# Designing a minibinder for a bacterial transketolase-like pyrimidine-binding domain-containing protein

Target sequence: MSVRKSFTQLLYDEMSLDDRIILVVGDLGWKHFDQLRLTYPDRFINVGAAEQLMVGASVGMALQGKIPVAYSMTPFTIYRPFEFIRNYLERDEIPVKLVGAGRDKDYDWLGWSHWAHDDKIHLSGFENIDKLWPKDSDEMKSIFKEFIYSNRPTYLNLSR

Starting binder: GRSDRVSDVFRLKLPSLGPERDLVIVIYRDRDGELRAAEFSALATASEETVLDQAYDLVDEILS

Predicted complex (target, then binder):
């Protein structure tokens, strides 16, 4: 099982146990979230290619006591909302869970816009944001509970 | 007018609100400088200016 598929199953299962968990996504058409979307329709929010809105709304949800998971393709998760990551996650330490789908050249055929080789460099200055690159599905399973319930802003990268 | 304590305002859709309304999330700083949030629903046809005025009015009421 891939890291991404493992994450999806873990998230789906945990959402049955804790109604504070909300998934906010930046892109339509991710079939692996279909079951989650149908099961939790008010806890799955697709904002489309508007990842600044994805992160900003997630900040608001976290401030209201929810557990928002903001998920998009890695470059879109990091670069489109970078100002909000800097201001709200790093400076104000709001515990949004950022999830980037894709590592290195996992989506090589889609070109530079989808390459995820430089997230470590561009996030390295954010000392208040925890950062995770699980190597396989076993590690994803082992860290999932700490990730989802952490009171710190956290970035999680999922290989394909 | 515009409240100087409002940091950001966001609009999004929820199925339970139906197509006619948006959820609006307002991020603001309270009198102690602490970051807070509030929310309301707005007509989906409301202009950005109208939604901002509603957000400013809400925060002014909260902080009054």

Every structure and outcome here is computed, reflecting a model's view of the interface rather than an experiment.

## The binder's strands and their edges

Trial 1. What happens with glutamate in place of the binder's Lys13 and lysine in place of Arg29?

Prediction: The variant ranks below the start and has no reliable pose. Loop residue Lys13 only grazed the target's Ile45, while Arg29, on strand 2, formed a salt bridge with the target's Asp92. Lysine keeps the charge but may lack the reach.

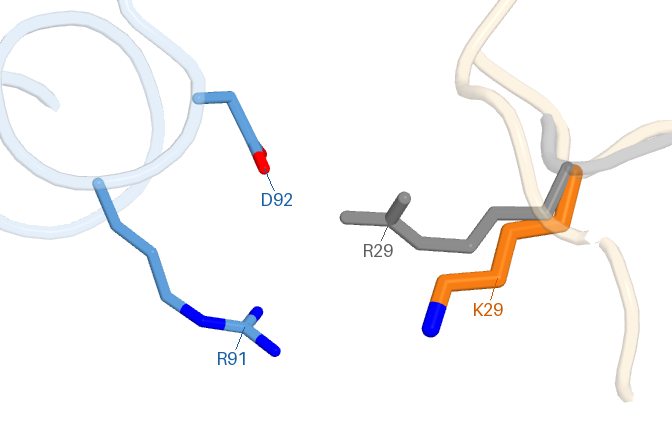
Lysine in place of Arg29 near the target's Arg91 and Asp92, with the old side chain gray, the new orange and the target blue. Throughout, dashed lines are the polar contacts of just the one model drawn; the description keeps to bonds found in a majority of the models.

Trial 2. What about serine in place of Leu12 and arginine in place of Glu39?

Prediction: The calculation disfavors the pair, leaving its placement uncertain. Leu12, on strand 1, rested against the target's Ile45, and Glu39, on strand 3, hydrogen-bonded to the target's Gln64. Lost hydrophobic surface or reversed charge could be responsible.

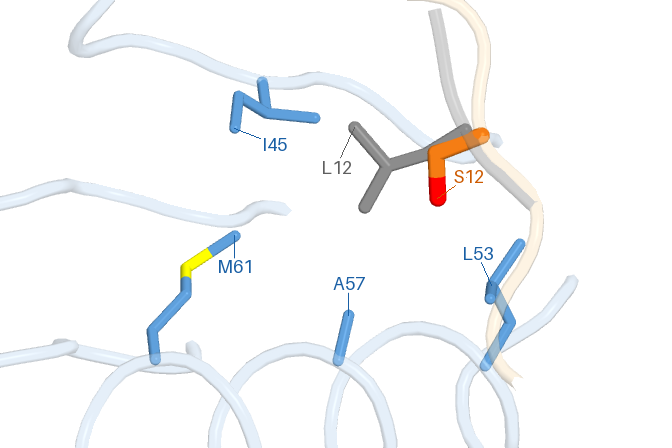
Serine in place of Leu12, with the target's Ile45, Leu53, Ala57 and Met61.

Trial 3. How does the binder fare with phenylalanine in place of both Leu14 and Leu35, and asparagine in place of Ala37?

Prediction: It scores below the start, with no dependable pose. Leu14 lay against the target's Ile45. On strand 3, Leu35 met the target's Leu63, Tyr88, Asp92 and Ile94, and Ala37 its Gly60, Leu63 and Gln64. Larger side chains may crowd these sites.

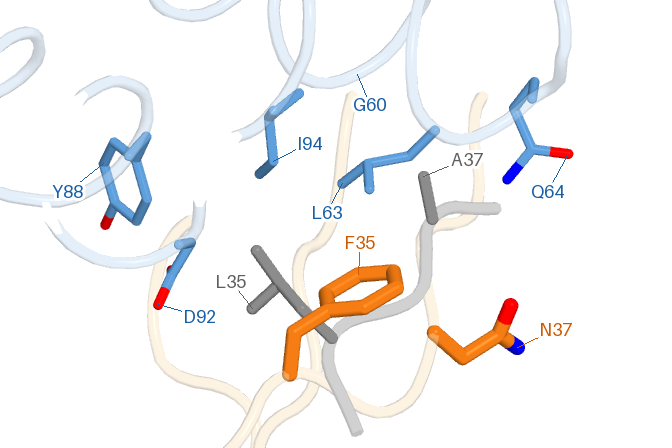
Phenylalanine in place of Leu35 and asparagine in place of Ala37, around the target's Gly60, Leu63 and Tyr88.

## The loops and outlying positions

Trial 4. What follows from glutamine in place of Arg11 and histidine in place of Pro15?

Prediction: The modelled interface improves greatly, and this becomes the best design so far. Gln11, like the arginine, only brushes the target's Leu53. His15 keeps proline's contact with the target's Pro41 and adds a backbone hydrogen bond to its Asp42, although the binder's Ser7 loses its bond to the target's Tyr88. Proline lacks a backbone NH, so replacing it plausibly helps, but neither replacement is tested alone.

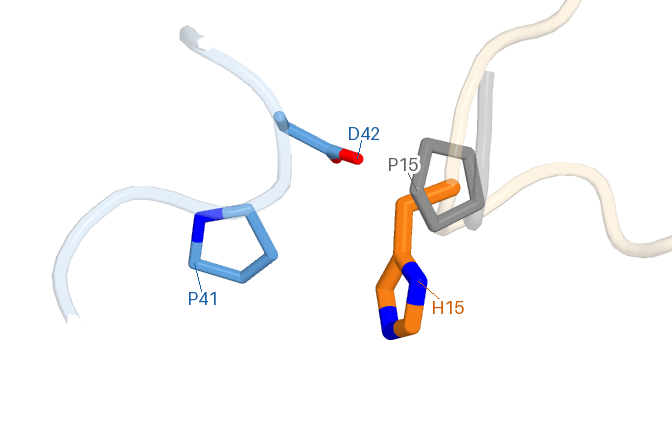
Histidine in place of Pro15, beside the target's Pro41 and Asp42.

Trial 5. What about alanine in place of both Asp32 and Leu43, with aspartate in place of Thr45?

Prediction: The variant ranks far below the best design so far and cannot be placed reliably. None of these binder residues touched the target steadily, so contacts do not explain the drop.

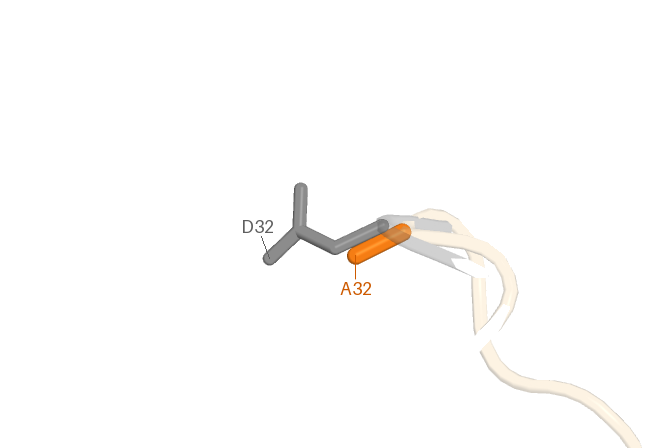
Alanine in place of the binder's Asp32.

Trial 6. How does aspartate in place of Thr45 fare alongside arginine in place of Glu61?

Prediction: It scores below the best design so far, in a different pose. Neither the loop position 45 nor the helix position 61 holds a target contact before or after, so any effect is presumably indirect.

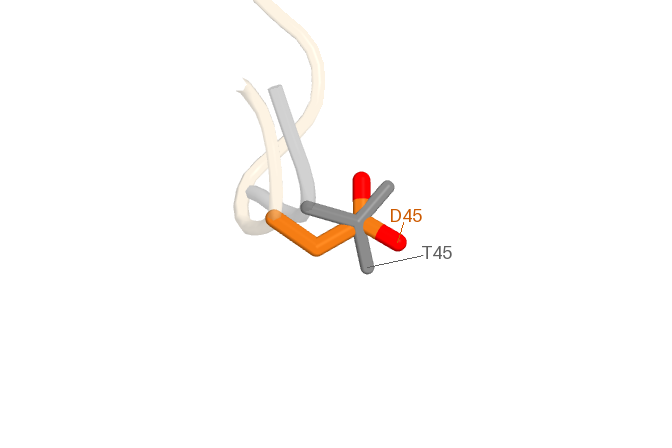
Aspartate in place of the binder's Thr45.

Trial 7. And arginine in place of Glu20, alanine in place of Leu43 and aspartate in place of Thr45?

Prediction: The calculation strongly disfavors this set and finds no trustworthy pose. Again, none of the replaced residues had a lasting target contact to lose.

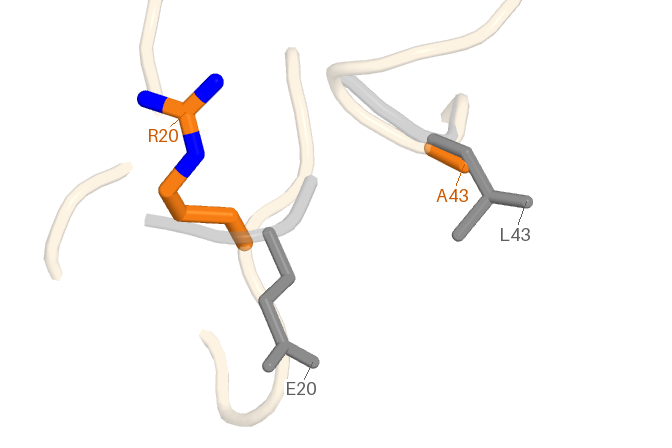
Arginine in place of Glu20 and alanine in place of Leu43.

Trial 8. What happens with isoleucine in place of Leu14 and glutamine in place of His15?

Prediction: The modelled interface deteriorates sharply, and the pose becomes uncertain. Leu14 touched the target's Asp42 and Ile45, and His15 its Pro41 and Asp42. Glutamine still has a backbone NH, suggesting that side-chain shape also matters in this loop.

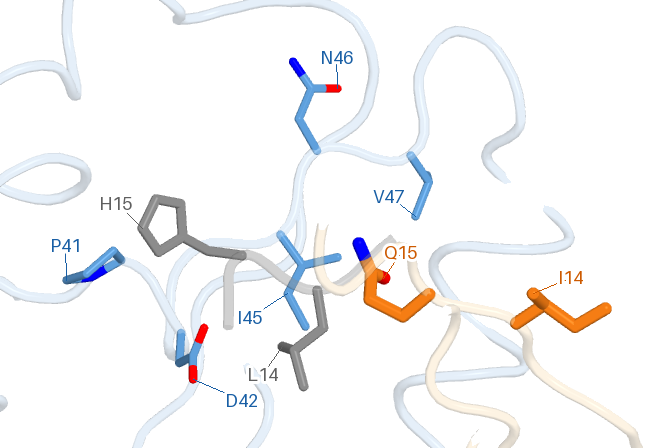
Isoleucine in place of Leu14 and glutamine in place of His15, near the target's Pro41, Asp42 and Ile45.

Trial 9. What about tyrosine in place of Leu12, with lysine in place of Arg29?

Prediction: The pair ranks much lower, without a credible pose. It alters the residues that met the target's Ile45 and Asp92. Both larger and smaller side chains at 12 have now lost, as has Lys29 twice, but always with other replacements.

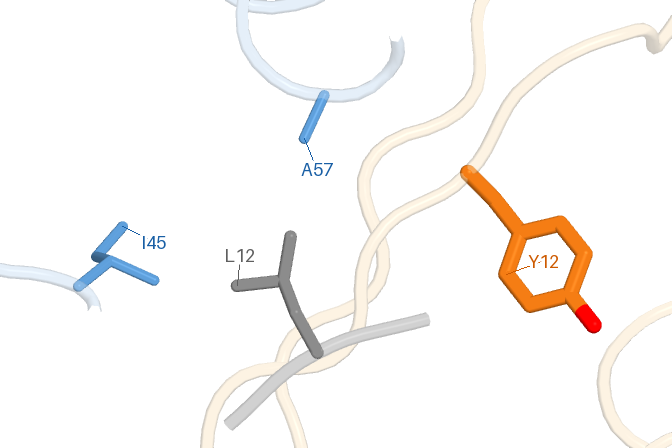
Tyrosine in place of Leu12, near the target's Ile45 and Ala57.

Trial 10. What results from arginine in place of both Glu20 and Glu61, with alanine in place of Leu43?

Prediction: The calculation favors this set, making it the best design so far. None of the three contacts the target steadily, though the binder's Ser7 regains its hydrogen bond to the target's Tyr88. The set differs from trial 7 only in keeping Thr45 and adding Arg61. Since Arg61 also appeared in the lower-ranked trial 6, the binder's Asp45 is the likeliest liability.

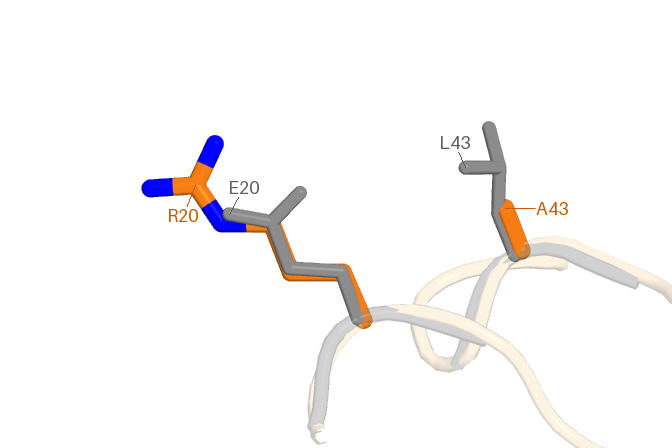
Arginine in place of Glu20 and alanine in place of Leu43.

## The polar contacts and the face of the sheet

Trial 11. How do leucine in place of Ser7 and serine in place of Glu39 fare?

Prediction: The variant scores far below the best design so far, and its pose shifts. Hydrogen bonds to the target's Tyr88 and Gln64 disappear: Leu7 holds no steady contact, and Ser39 just skims the target's Leu53. Leucine's side chain cannot hydrogen-bond, and serine may be too short to stand in for glutamate.

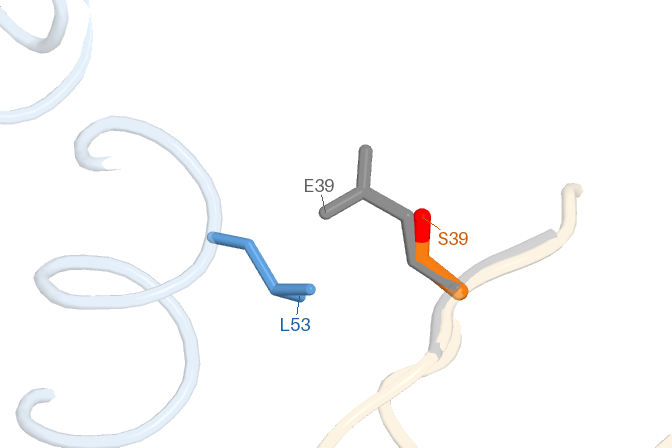
Serine in place of Glu39, with the target's Leu53.

Trial 12. What about lysine in place of His15 and asparagine in place of Ser16?

Prediction: These are predicted to destabilize the complex greatly. The binder sits differently, and neither new residue keeps a steady contact. Both old residues made backbone hydrogen bonds to the target's Asp42, and Ser16 also bonded through its side chain, so the loop may serve as an anchor.

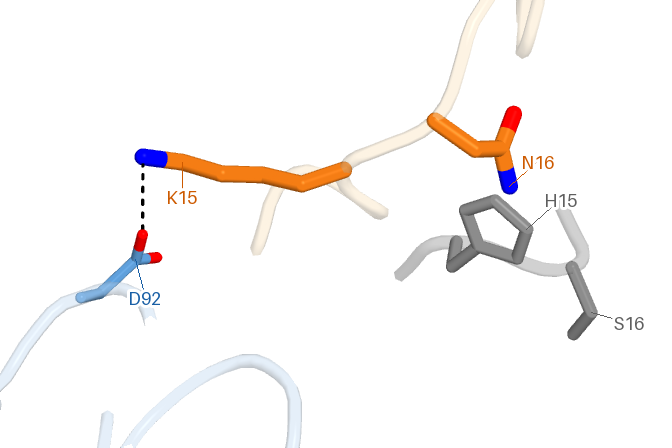
Lysine in place of His15 and asparagine in place of Ser16, with the target's Asp92.

Trial 13. What follows from tyrosine in place of Asp8, arginine in place of His15 and lysine in place of Ile27?

Prediction: The variant ranks far lower, with no convincing pose. Asp8 touched the target's Phe84 and hydrogen-bonded to its Tyr88, His15 engaged its Pro41 and Asp42, and Ile27 covered its Val59, Gly60, Leu63 and Tyr88. Burying lysine's charge on that largely nonpolar patch is one plausible cost.

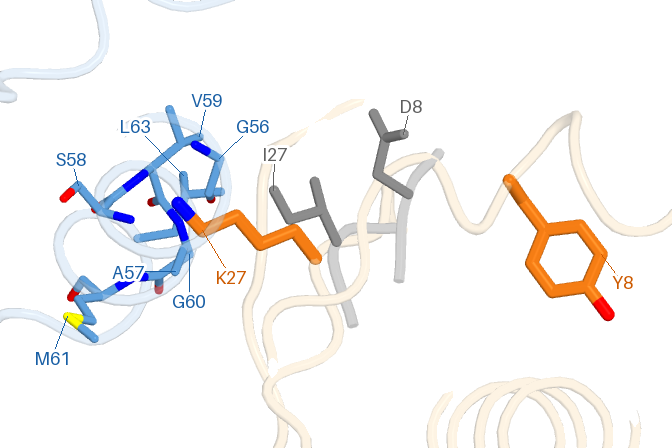
Tyrosine in place of Asp8 and lysine in place of Ile27, with the target's Val59, Gly60 and Leu63.

Trial 14. And histidine in place of Ser16, with valine in place of Leu35?

Prediction: The modelled interface deteriorates markedly. His16 touches the target's Asp42 without serine's hydrogen bonds, and the shorter Val35 no longer reaches the target's Tyr88 or Ile94. The binder's Leu12 also moves from the target's Ile45 to its Leu53 and Ala57, and the Ser7 hydrogen bond is lost.

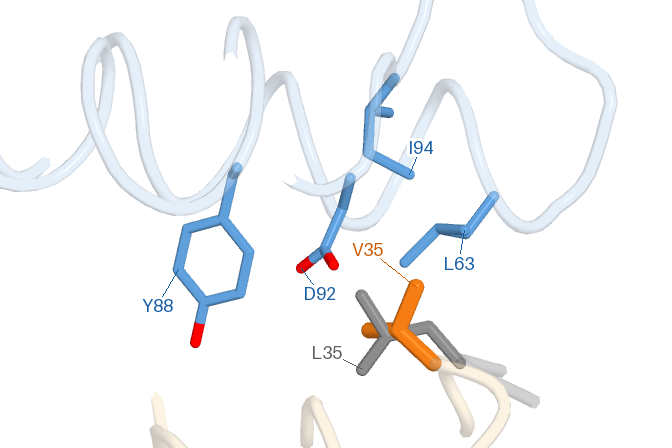
Valine in place of Leu35, with the target's Leu63, Tyr88, Asp92 and Ile94.

## The surface around the target's Leu63 and Tyr88

Trial 15. What happens with valine in place of Ile27 and glutamate in place of Arg36?

Prediction: The pair ranks higher and becomes the best design so far. Val27, on strand 2, keeps the target's Leu63 and Tyr88 but gives up its Val59 and Gly60. Position 36 stays at the fringe of the target's Leu63. A smaller nonpolar residue may sit more comfortably, though the contacts do not establish which replacement helps.

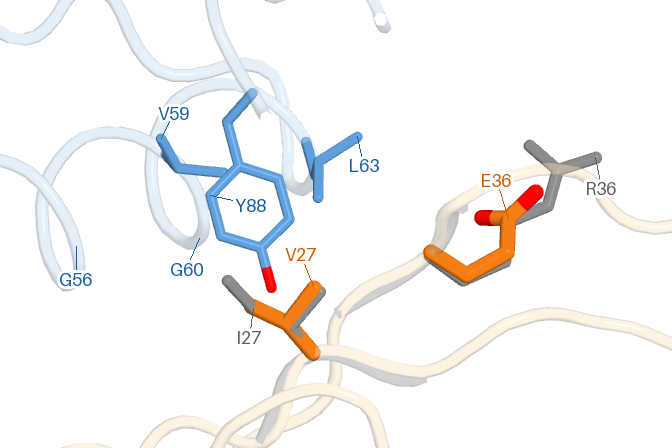
Valine in place of Ile27 and glutamate in place of Arg36, near the target's Gly60, Leu63 and Tyr88.

Trial 16. What about threonine in place of Ser7, arginine in place of Lys13 and methionine in place of Ala37?

Prediction: The set is heavily disfavored, and its pose is unresolved. Ser7 bonded to the target's Tyr88, and Lys13 scarcely met its Ile45. Those two replacements are conservative, whereas methionine adds bulk where alanine lay against the target's Gly60, suggesting crowding.

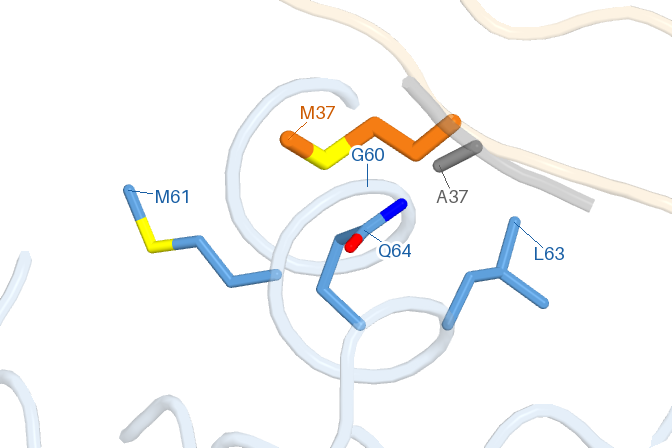
Methionine in place of Ala37, near the target's Gly60, Leu63 and Gln64.

Trial 17. How does leucine in place of Ser7 fare with tyrosine in place of both Leu35 and Ala37?

Prediction: It scores far below the best design so far, with no reliable placement. The hydroxyl that bonded to the target's Tyr88 is gone, and two rings may not fit where leucine and alanine flanked the target's Leu63.

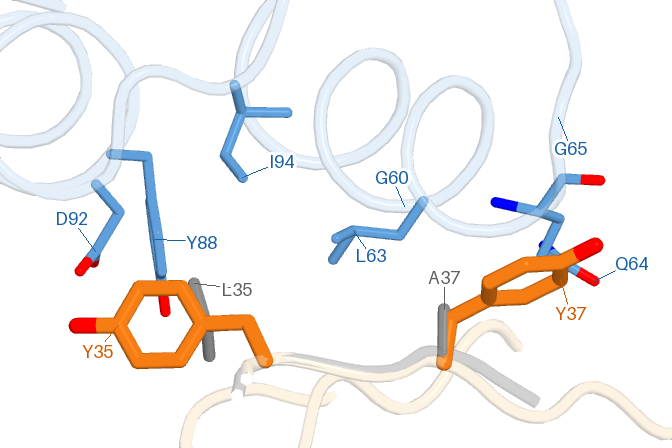
Tyrosine in place of Leu35 and Ala37, with the target's Gly60, Leu63, Gln64 and Tyr88.

## What the target wants

The best design overall comes from trial 15 and ranks far above the start, with a confidently predicted interface. It carries Gln11, His15, Arg20, Val27, Glu36, Ala43 and Arg61.

Final binder: GRSDRVSDVFQLKLHSLGPRRDLVIVVYRDRDGELEAAEFSAAATASEETVLDQAYDLVDRILS

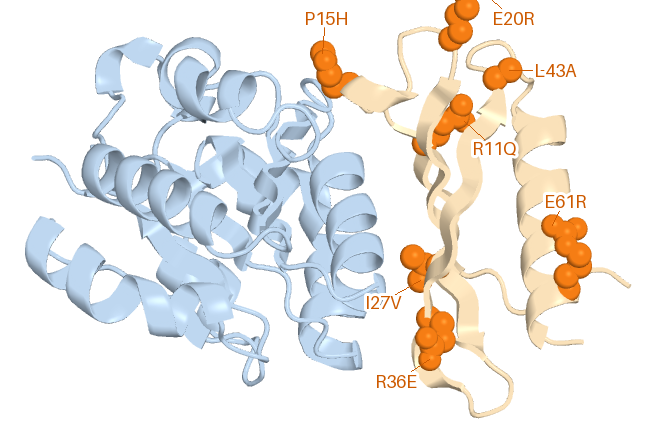
The final complex, with the target pale blue, the binder pale orange and side chains that differ from the start as orange spheres.

The predictions favor a closely fitted nonpolar face against the target's helices. The binder's Phe10 covers the target's Leu53, Gly56, Ala57 and Phe84, and Ile25 its Ala57, Gly60 and Met61, although neither position is varied. Val27, Leu35 and the small Ala37 surround the target's Leu63, while Leu12 and Leu14 meet its Ile45.

Around this face, they favor specific polar partners: the binder's Ser7 and Asp8 for the target's Tyr88, His15 and Ser16 for its Asp42, Arg29 for its Asp92, and Glu39 for its Gln64.

They disfavor designs with added bulk at binder position 37, rings or valine at 35, lysine at 27 or 29, aspartate at 45, or replacements of His15 and Ser16. Because every trial combines replacements, each single-position preference remains an inference.